Engineer: The target is a Fido domain-containing protein from Microlunatus: MTLRDPGLLAGALARPATWAFGTEVYPGLHTKAAALCDAINHSHPLIDGNKRLSWVLTVLFYRRNGHDLATTPDDGEKFVLSVAAGHRELADIASWLEKHSHELPA

The starting binder is a nanobody, numbered sequentially: QVQLQESGGGLVQAGGSLRLSCAASGRTSSITAVGWFRQAPGKEREFVAAISLIGGNTNYADSVKGRFTISRDNAKNTVYLQMNSLKPEDTAVYYCAAASIESGGTLPDYWGQGTQVTVSS

Predicted structure:
Amino acid sequence: MTLRDPGLLAGALARPATWAFGTEVYPGLHTKAAALCDAINHSHPLIDGNKRLSWVLTVLFYRRNGHDLATTPDDGEKFVLSVAAGHRELADIASWLEKHSHELPA
Amino acid sequence: QVQLQESGGGLVQAGGSLRLSCAASGRTSSITAVGWFRQAPGKEREFVAAISLIGGNTNYADSVKGRFTISRDNAKNTVYLQMNSLKPEDTAVYYCAAASIESGGTLPDYWGQGTQVTVSS
Repeated sequence: MTLRDPGLLAGALARPATWAFGTEVYPGLHTKAAALCDAINHSHPLIDGNKRLSWVLTVLFYRRNGHDLATTPDDGEKFVLSVAAGHRELADIASWLEKHSHELPA
Repeated sequence: QVQLQESGGGLVQAGGSLRLSCAASGRTSSITAVGWFRQAPGKEREFVAAISLIGGNTNYADSVKGRFTISRDNAKNTVYLQMNSLKPEDTAVYYCAAASIESGGTLPDYWGQGTQVTVSS
């Protein structure tokens, strides 16, 4: 995995926490996850493997927040391809992620 | 490149109401939040209200809470500011501003031309 632009990666990682005009731009767990997934797939911080990176980072984001993102490998791959192709608006990305996630036991 | 156009300003008596509109055109899909600001003569521009176009959550200056309501119509690319119970101290030029993902989404990238609101006693 070769980093093409560390600034693009840093920008993508920071996007979920964006505030504008004193309002939280991406409120809630699933909207933040969608913002992260979308940012990686469209800013292309790596030379290659950005779709795989976006999935791994999205899974890690959920795990750090007490959730698991679980789907078949085939459905996960189809989803990431649709995001990378520009076929999904942010709300659709968030809705898909919410449906395929669940809270881990305490 | 996004263009913002305010409308709905005018002269109104104290206690009256106005609704301002901020219509966006151009690359509007990149806009994440819209804010209203105002500037009275001889004063600094001050924040009034804002809304996230993503989550719909809002923020208001203390001086307008309970009197002003910000709302959006994403299908029309328009944000509204409903101003009720207007006071003479609300007299100002009202500007809308937009933040976009292209600049990191935190600072206003685009400003409208402004619309005058005058509240007479």

Where does it sit?

Analyst: On the target's T18–P27 loop. Binder A33, F37, A50, A99 and P108 surround target F21, while CDR2 follows the target from G22 to Y26. All structures and outcomes here are computed, with no experimental confirmation.

Engineer: Does P108L in CDR3 disrupt the predicted association?

Analyst: No, it promotes it, making this the running best. Leucine loses proline's contact with target F21, and binder N59 loses a hydrogen bond there, but binder F47, A97 and D109 now meet the ring. The benefit may come from repacking.

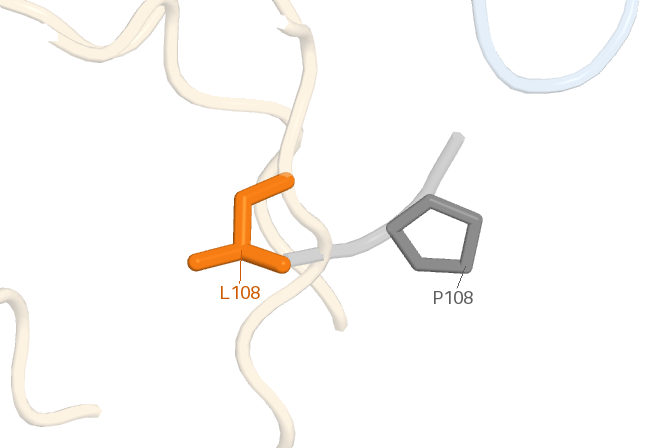
P108L, with the old binder laid onto the new pose and no target residue near enough to draw; close-ups show old side chains gray, new ones orange and target residues blue. The close-ups each come from a single predicted structure, whose polar contacts are dashed; the text follows the consensus of the predictions, so the two can differ.

Engineer: Is modelled binding enhanced by S52I in CDR2 with G104D in CDR3?

Analyst: No, it is diminished. Isoleucine lies against target T23, E24 and V25 but cannot make serine's hydrogen bond to the V25 backbone, a plausible cost. Binder N57 also loses its bond to target E24. Position 104 only grazes target L8 either way.

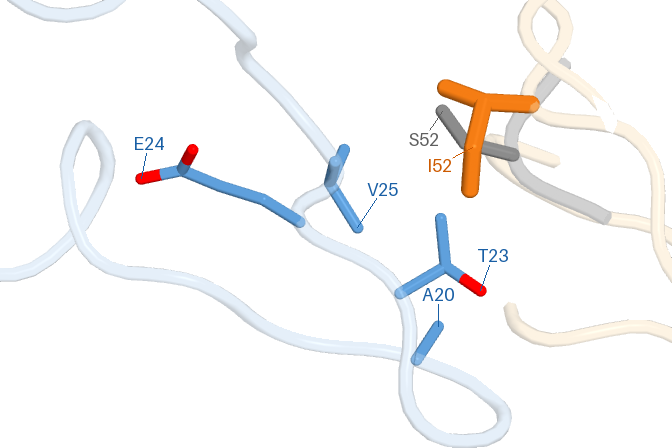
S52I beside target A20, T23, E24 and V25.

Engineer: Do N57T and N59D in CDR2 sacrifice predicted binding strength?

Analyst: Yes, heavily. Threonine keeps the hydrogen bond to target E24 and adds contacts with T23 and P27, but aspartate loses asparagine's bond to the target's G22 backbone. Their effects cannot be separated here.

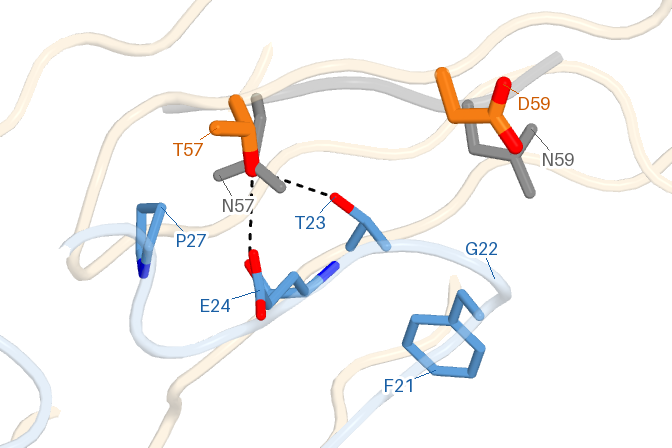
N57T and N59D with target F21 through E24 and P27.

Engineer: Does G35M in CDR1 disrupt the modelled association?

Analyst: Yes, severely, leaving no reliable pose. Glycine sits at the edge of target F21, so methionine probably fills space the ring needs.

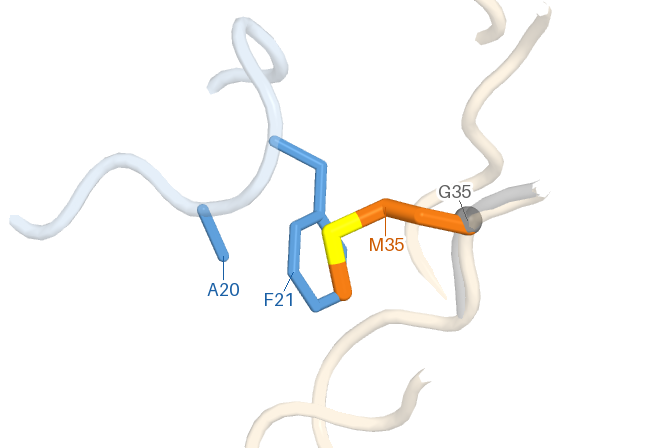
G35M laid onto the earlier pose, near target A20 and F21.

Engineer: Is predicted binding enhanced by A50G with N59D in CDR2?

Analyst: Yes, and this becomes the running best. Glycine loosens contact with target F21, and aspartate rests on target G22 without the former hydrogen bond. These losses don't explain the gain, but N59D evidently can belong to a better candidate.

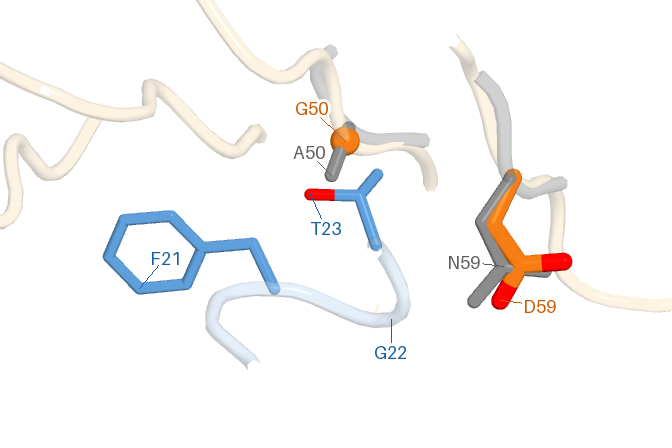
A50G and N59D with target F21, G22 and T23.

Engineer: Does V34T in CDR1 sacrifice computed strength?

Analyst: Yes, greatly. Both residues only brush target F21, while target V25 trades packing with binder S52 for binder T32. This position usually faces a nanobody's core, where a hydroxyl may be unwelcome.

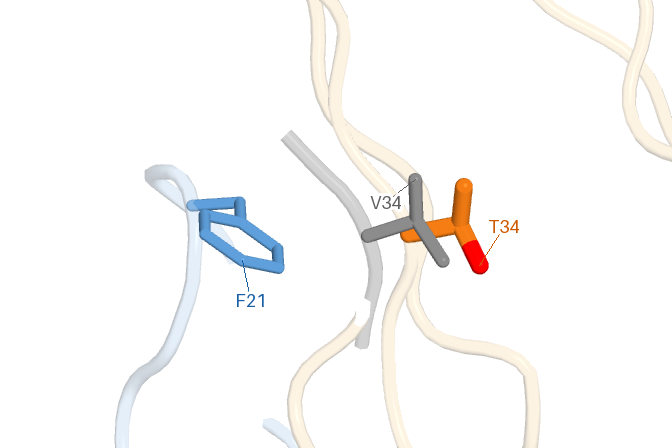
V34T beside target F21.

Engineer: Does V34R with G55N in CDR2 disrupt the predicted association?

Analyst: Yes, badly, with no dependable pose. Arginine may bury a charge, and asparagine may crowd the place where glycine skims target V25 and P27. Either could be responsible.

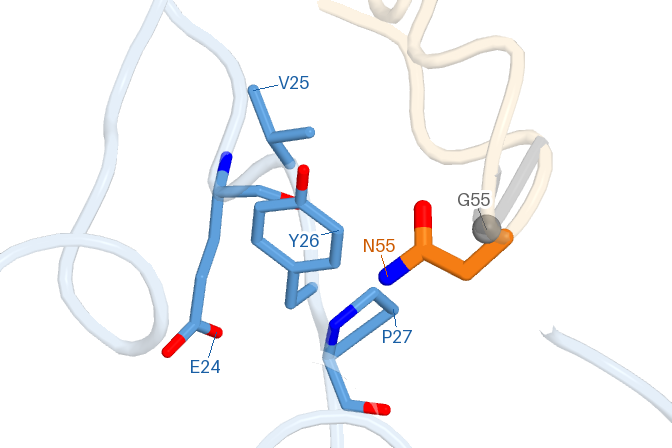
G55N laid onto the earlier pose, near target E24 through P27.

Engineer: Is modelled binding enhanced by I101A in CDR3?

Analyst: No, it is diminished. Isoleucine packs against target R15, which alanine scarcely reaches. The lost nonpolar surface seems to outweigh a new contact between binder L107 and target T18.

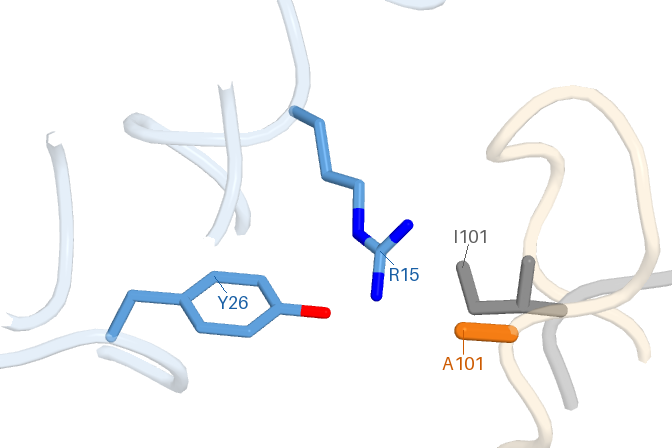
I101A with target R15 and Y26.

Engineer: Do S52R and D59N sacrifice predicted strength?

Analyst: Yes, sharply, and the pose becomes uncertain. Asparagine at 59 served in earlier designs, so suspicion falls on the long arginine replacing a serine bonded to the target's V25 backbone, though it isn't tested alone.

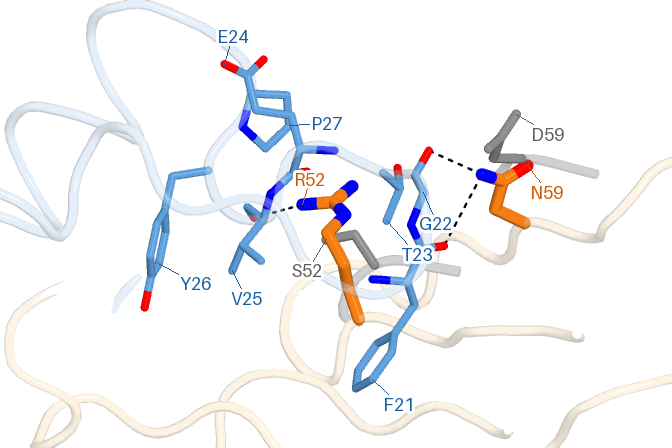
S52R and D59N with target F21 through P27.

Engineer: Do S52E, I101V, G104D and L107W disrupt the computed association?

Analyst: Yes, severely, and no trustworthy pose emerges. The serine bonded to target V25 goes, the side chain on target R15 shrinks, and larger residues arrive near target L8 and T18. Any could contribute.

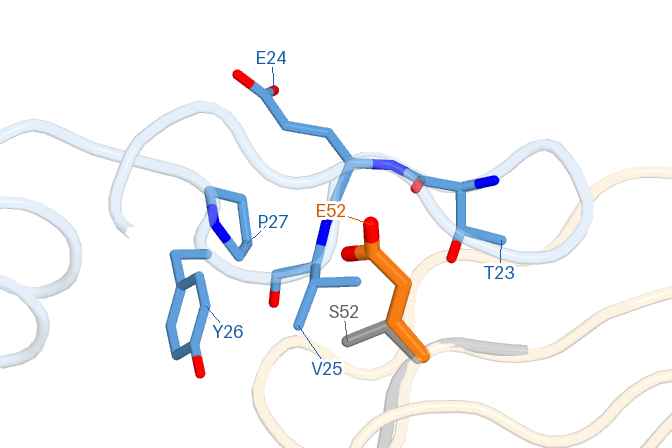
S52E laid onto the earlier pose, near target T23 through P27.

Engineer: Is predicted binding enhanced by G105V in CDR3?

Analyst: No, it is essentially unaltered, so the running best stands. Valine packs against target G11, A12 and S43, while the backbone hydrogen bond to target R15 passes from binder 105 to G104. The extra contact brings no clear benefit.

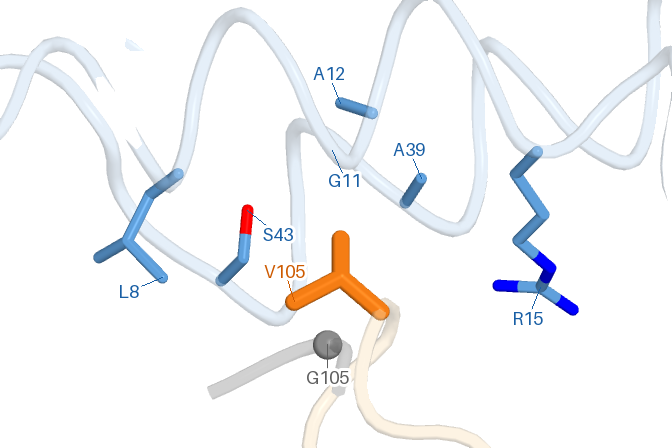
G105V with target L8, G11, A12, R15, A39 and S43.

Engineer: Do A97P, S103V, G104Y and D109G in CDR3 sacrifice modelled strength?

Analyst: No, strength improves, and all four enter the running best. Proline keeps alanine's contact with target F21, while position 109 loses its faint one. Valine, unlike serine, packs on target L8, and its backbone bonds to R15. Where glycine only grazed L8, tyrosine covers target D5, G7 and L8 and hydrogen-bonds to D5. Binder I101 also gains target T18 and Y26. The wider footprint plausibly helps, but no substitution earns individual credit.

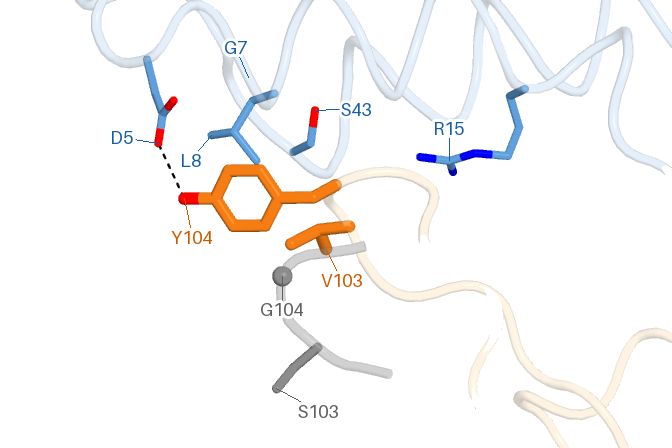
G104Y and S103V, with the old binder laid onto the new pose, near target D5, G7, L8, R15 and S43.

Engineer: Does N57G disrupt the predicted association?

Analyst: Yes, it weakens it. Asparagine hydrogen-bonds to the target's E24 backbone and rests on P27. Glycine does neither and merely skims target T23, which likely explains the decline.

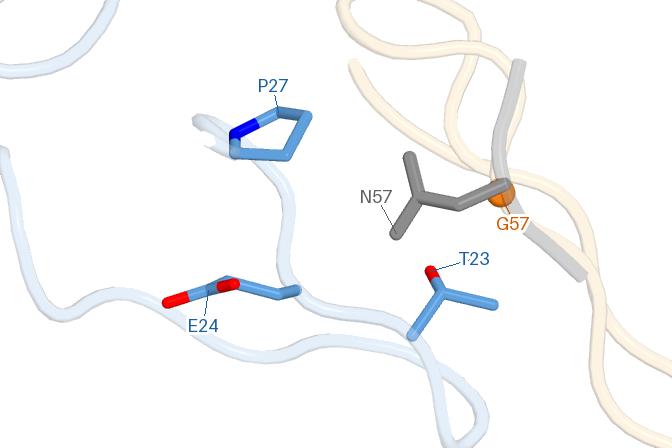
N57G with target T23, E24 and P27.

Engineer: Is computed binding enhanced by G105T?

Analyst: No, it is greatly diminished. Glycine lightly touches target G11 and R15, whereas threonine holds no lasting contact. Binder I101 loses target R15 and T18, and binder N57 loses P27. Similarly shaped valine was tolerated earlier, so the hydroxyl or the altered CDR3 may account for the difference.

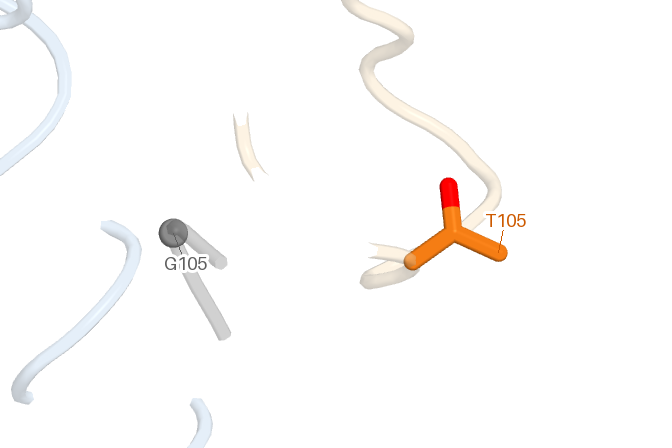
G105T, with the old binder laid onto the new pose and no target residue near enough to draw.

Engineer: Do I54V, G55I, D59S and G105Y sacrifice predicted strength?

Analyst: Yes, substantially. Shortening position 54 keeps target Y26 but loses V25 and L90. Isoleucine meets target P27, serine bonds to the G22 backbone, and tyrosine lies against G11 and R15. However, binder I101 and V103 lose their hold on R15. The new contacts apparently cannot offset the lost ones.

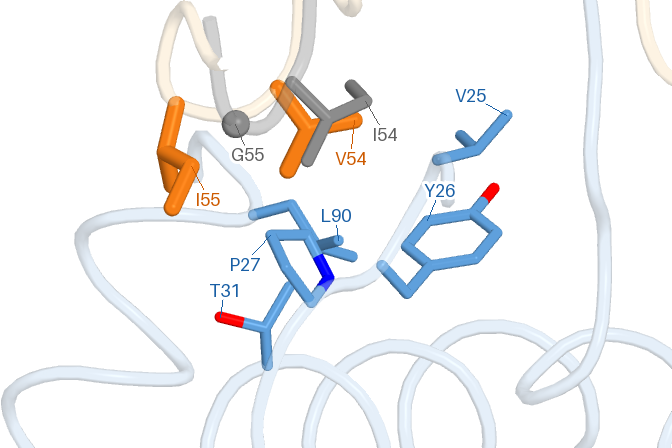
I54V and G55I with target V25, Y26, P27, T31 and L90.

Engineer: Does N57E with T58A in CDR2 disrupt the modelled association?

Analyst: Yes, association weakens. Glutamate still touches target P27 but loses the bond to the E24 backbone, perhaps because it lacks asparagine's hydrogen-bond donor. Position 58 barely reaches target T23 before or after.

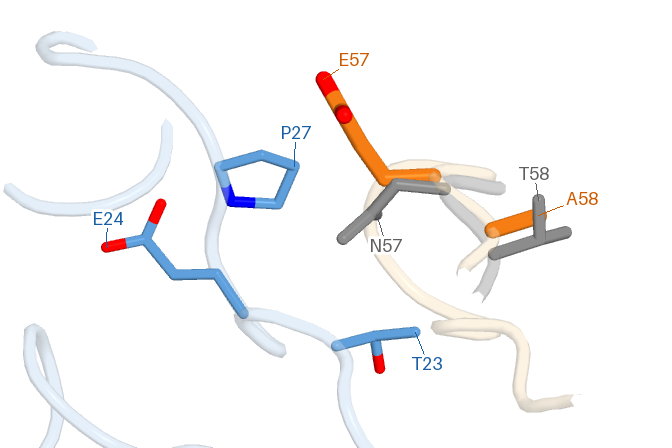
N57E and T58A with target T23, E24 and P27.

Engineer: Which design comes out best overall?

Analyst: The one carrying A50G, N59D, A97P, S103V, G104Y, P108L and D109G. Its interface is confidently modelled and its predicted binding is far better than the start's: QVQLQESGGGLVQAGGSLRLSCAASGRTSSITAVGWFRQAPGKEREFVAGISLIGGNTDYADSVKGRFTISRDNAKNTVYLQMNSLKPEDTAVYYCPAASIEVYGTLLGYWGQGTQVTVSS

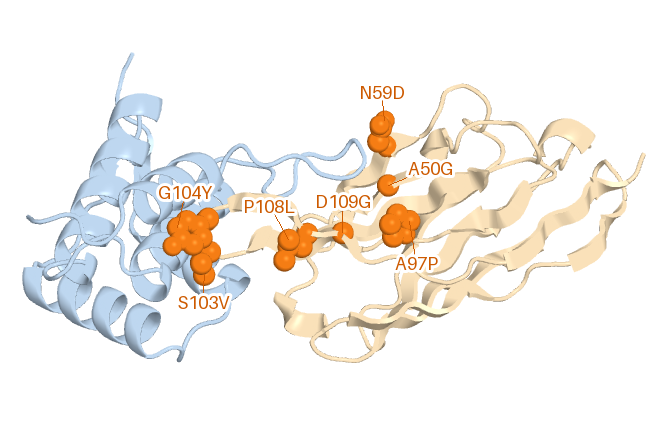
The final complex, target pale blue and binder pale orange, with side chains that differ from the start as orange spheres.

Engineer: What does this target want from a binder?

Analyst: The predictions favor a roomy nonpolar pocket for target F21, lined by binder A33, F37, F47, P97 and A99, with glycine at 35 and valine kept at 34. Along the target's loop, they favor compact hydrogen-bond donors, with binder S52 meeting the V25 backbone and N57 the E24 backbone. Binder I54 supplies nonpolar reach to target V25, Y26 and L90.

In CDR3, they favor a sizeable hydrophobic residue at 101 against target R15. The best design also pairs V103 with Y104 to cover target L8 and bond to R15 and D5, with glycine at 105.

They argue against bulk at binder 35, polar residues at 34, trimming 101 to alanine and threonine at 105. Every candidate replacing S52 or N57 is also predicted to bind worse, though most carry other substitutions too.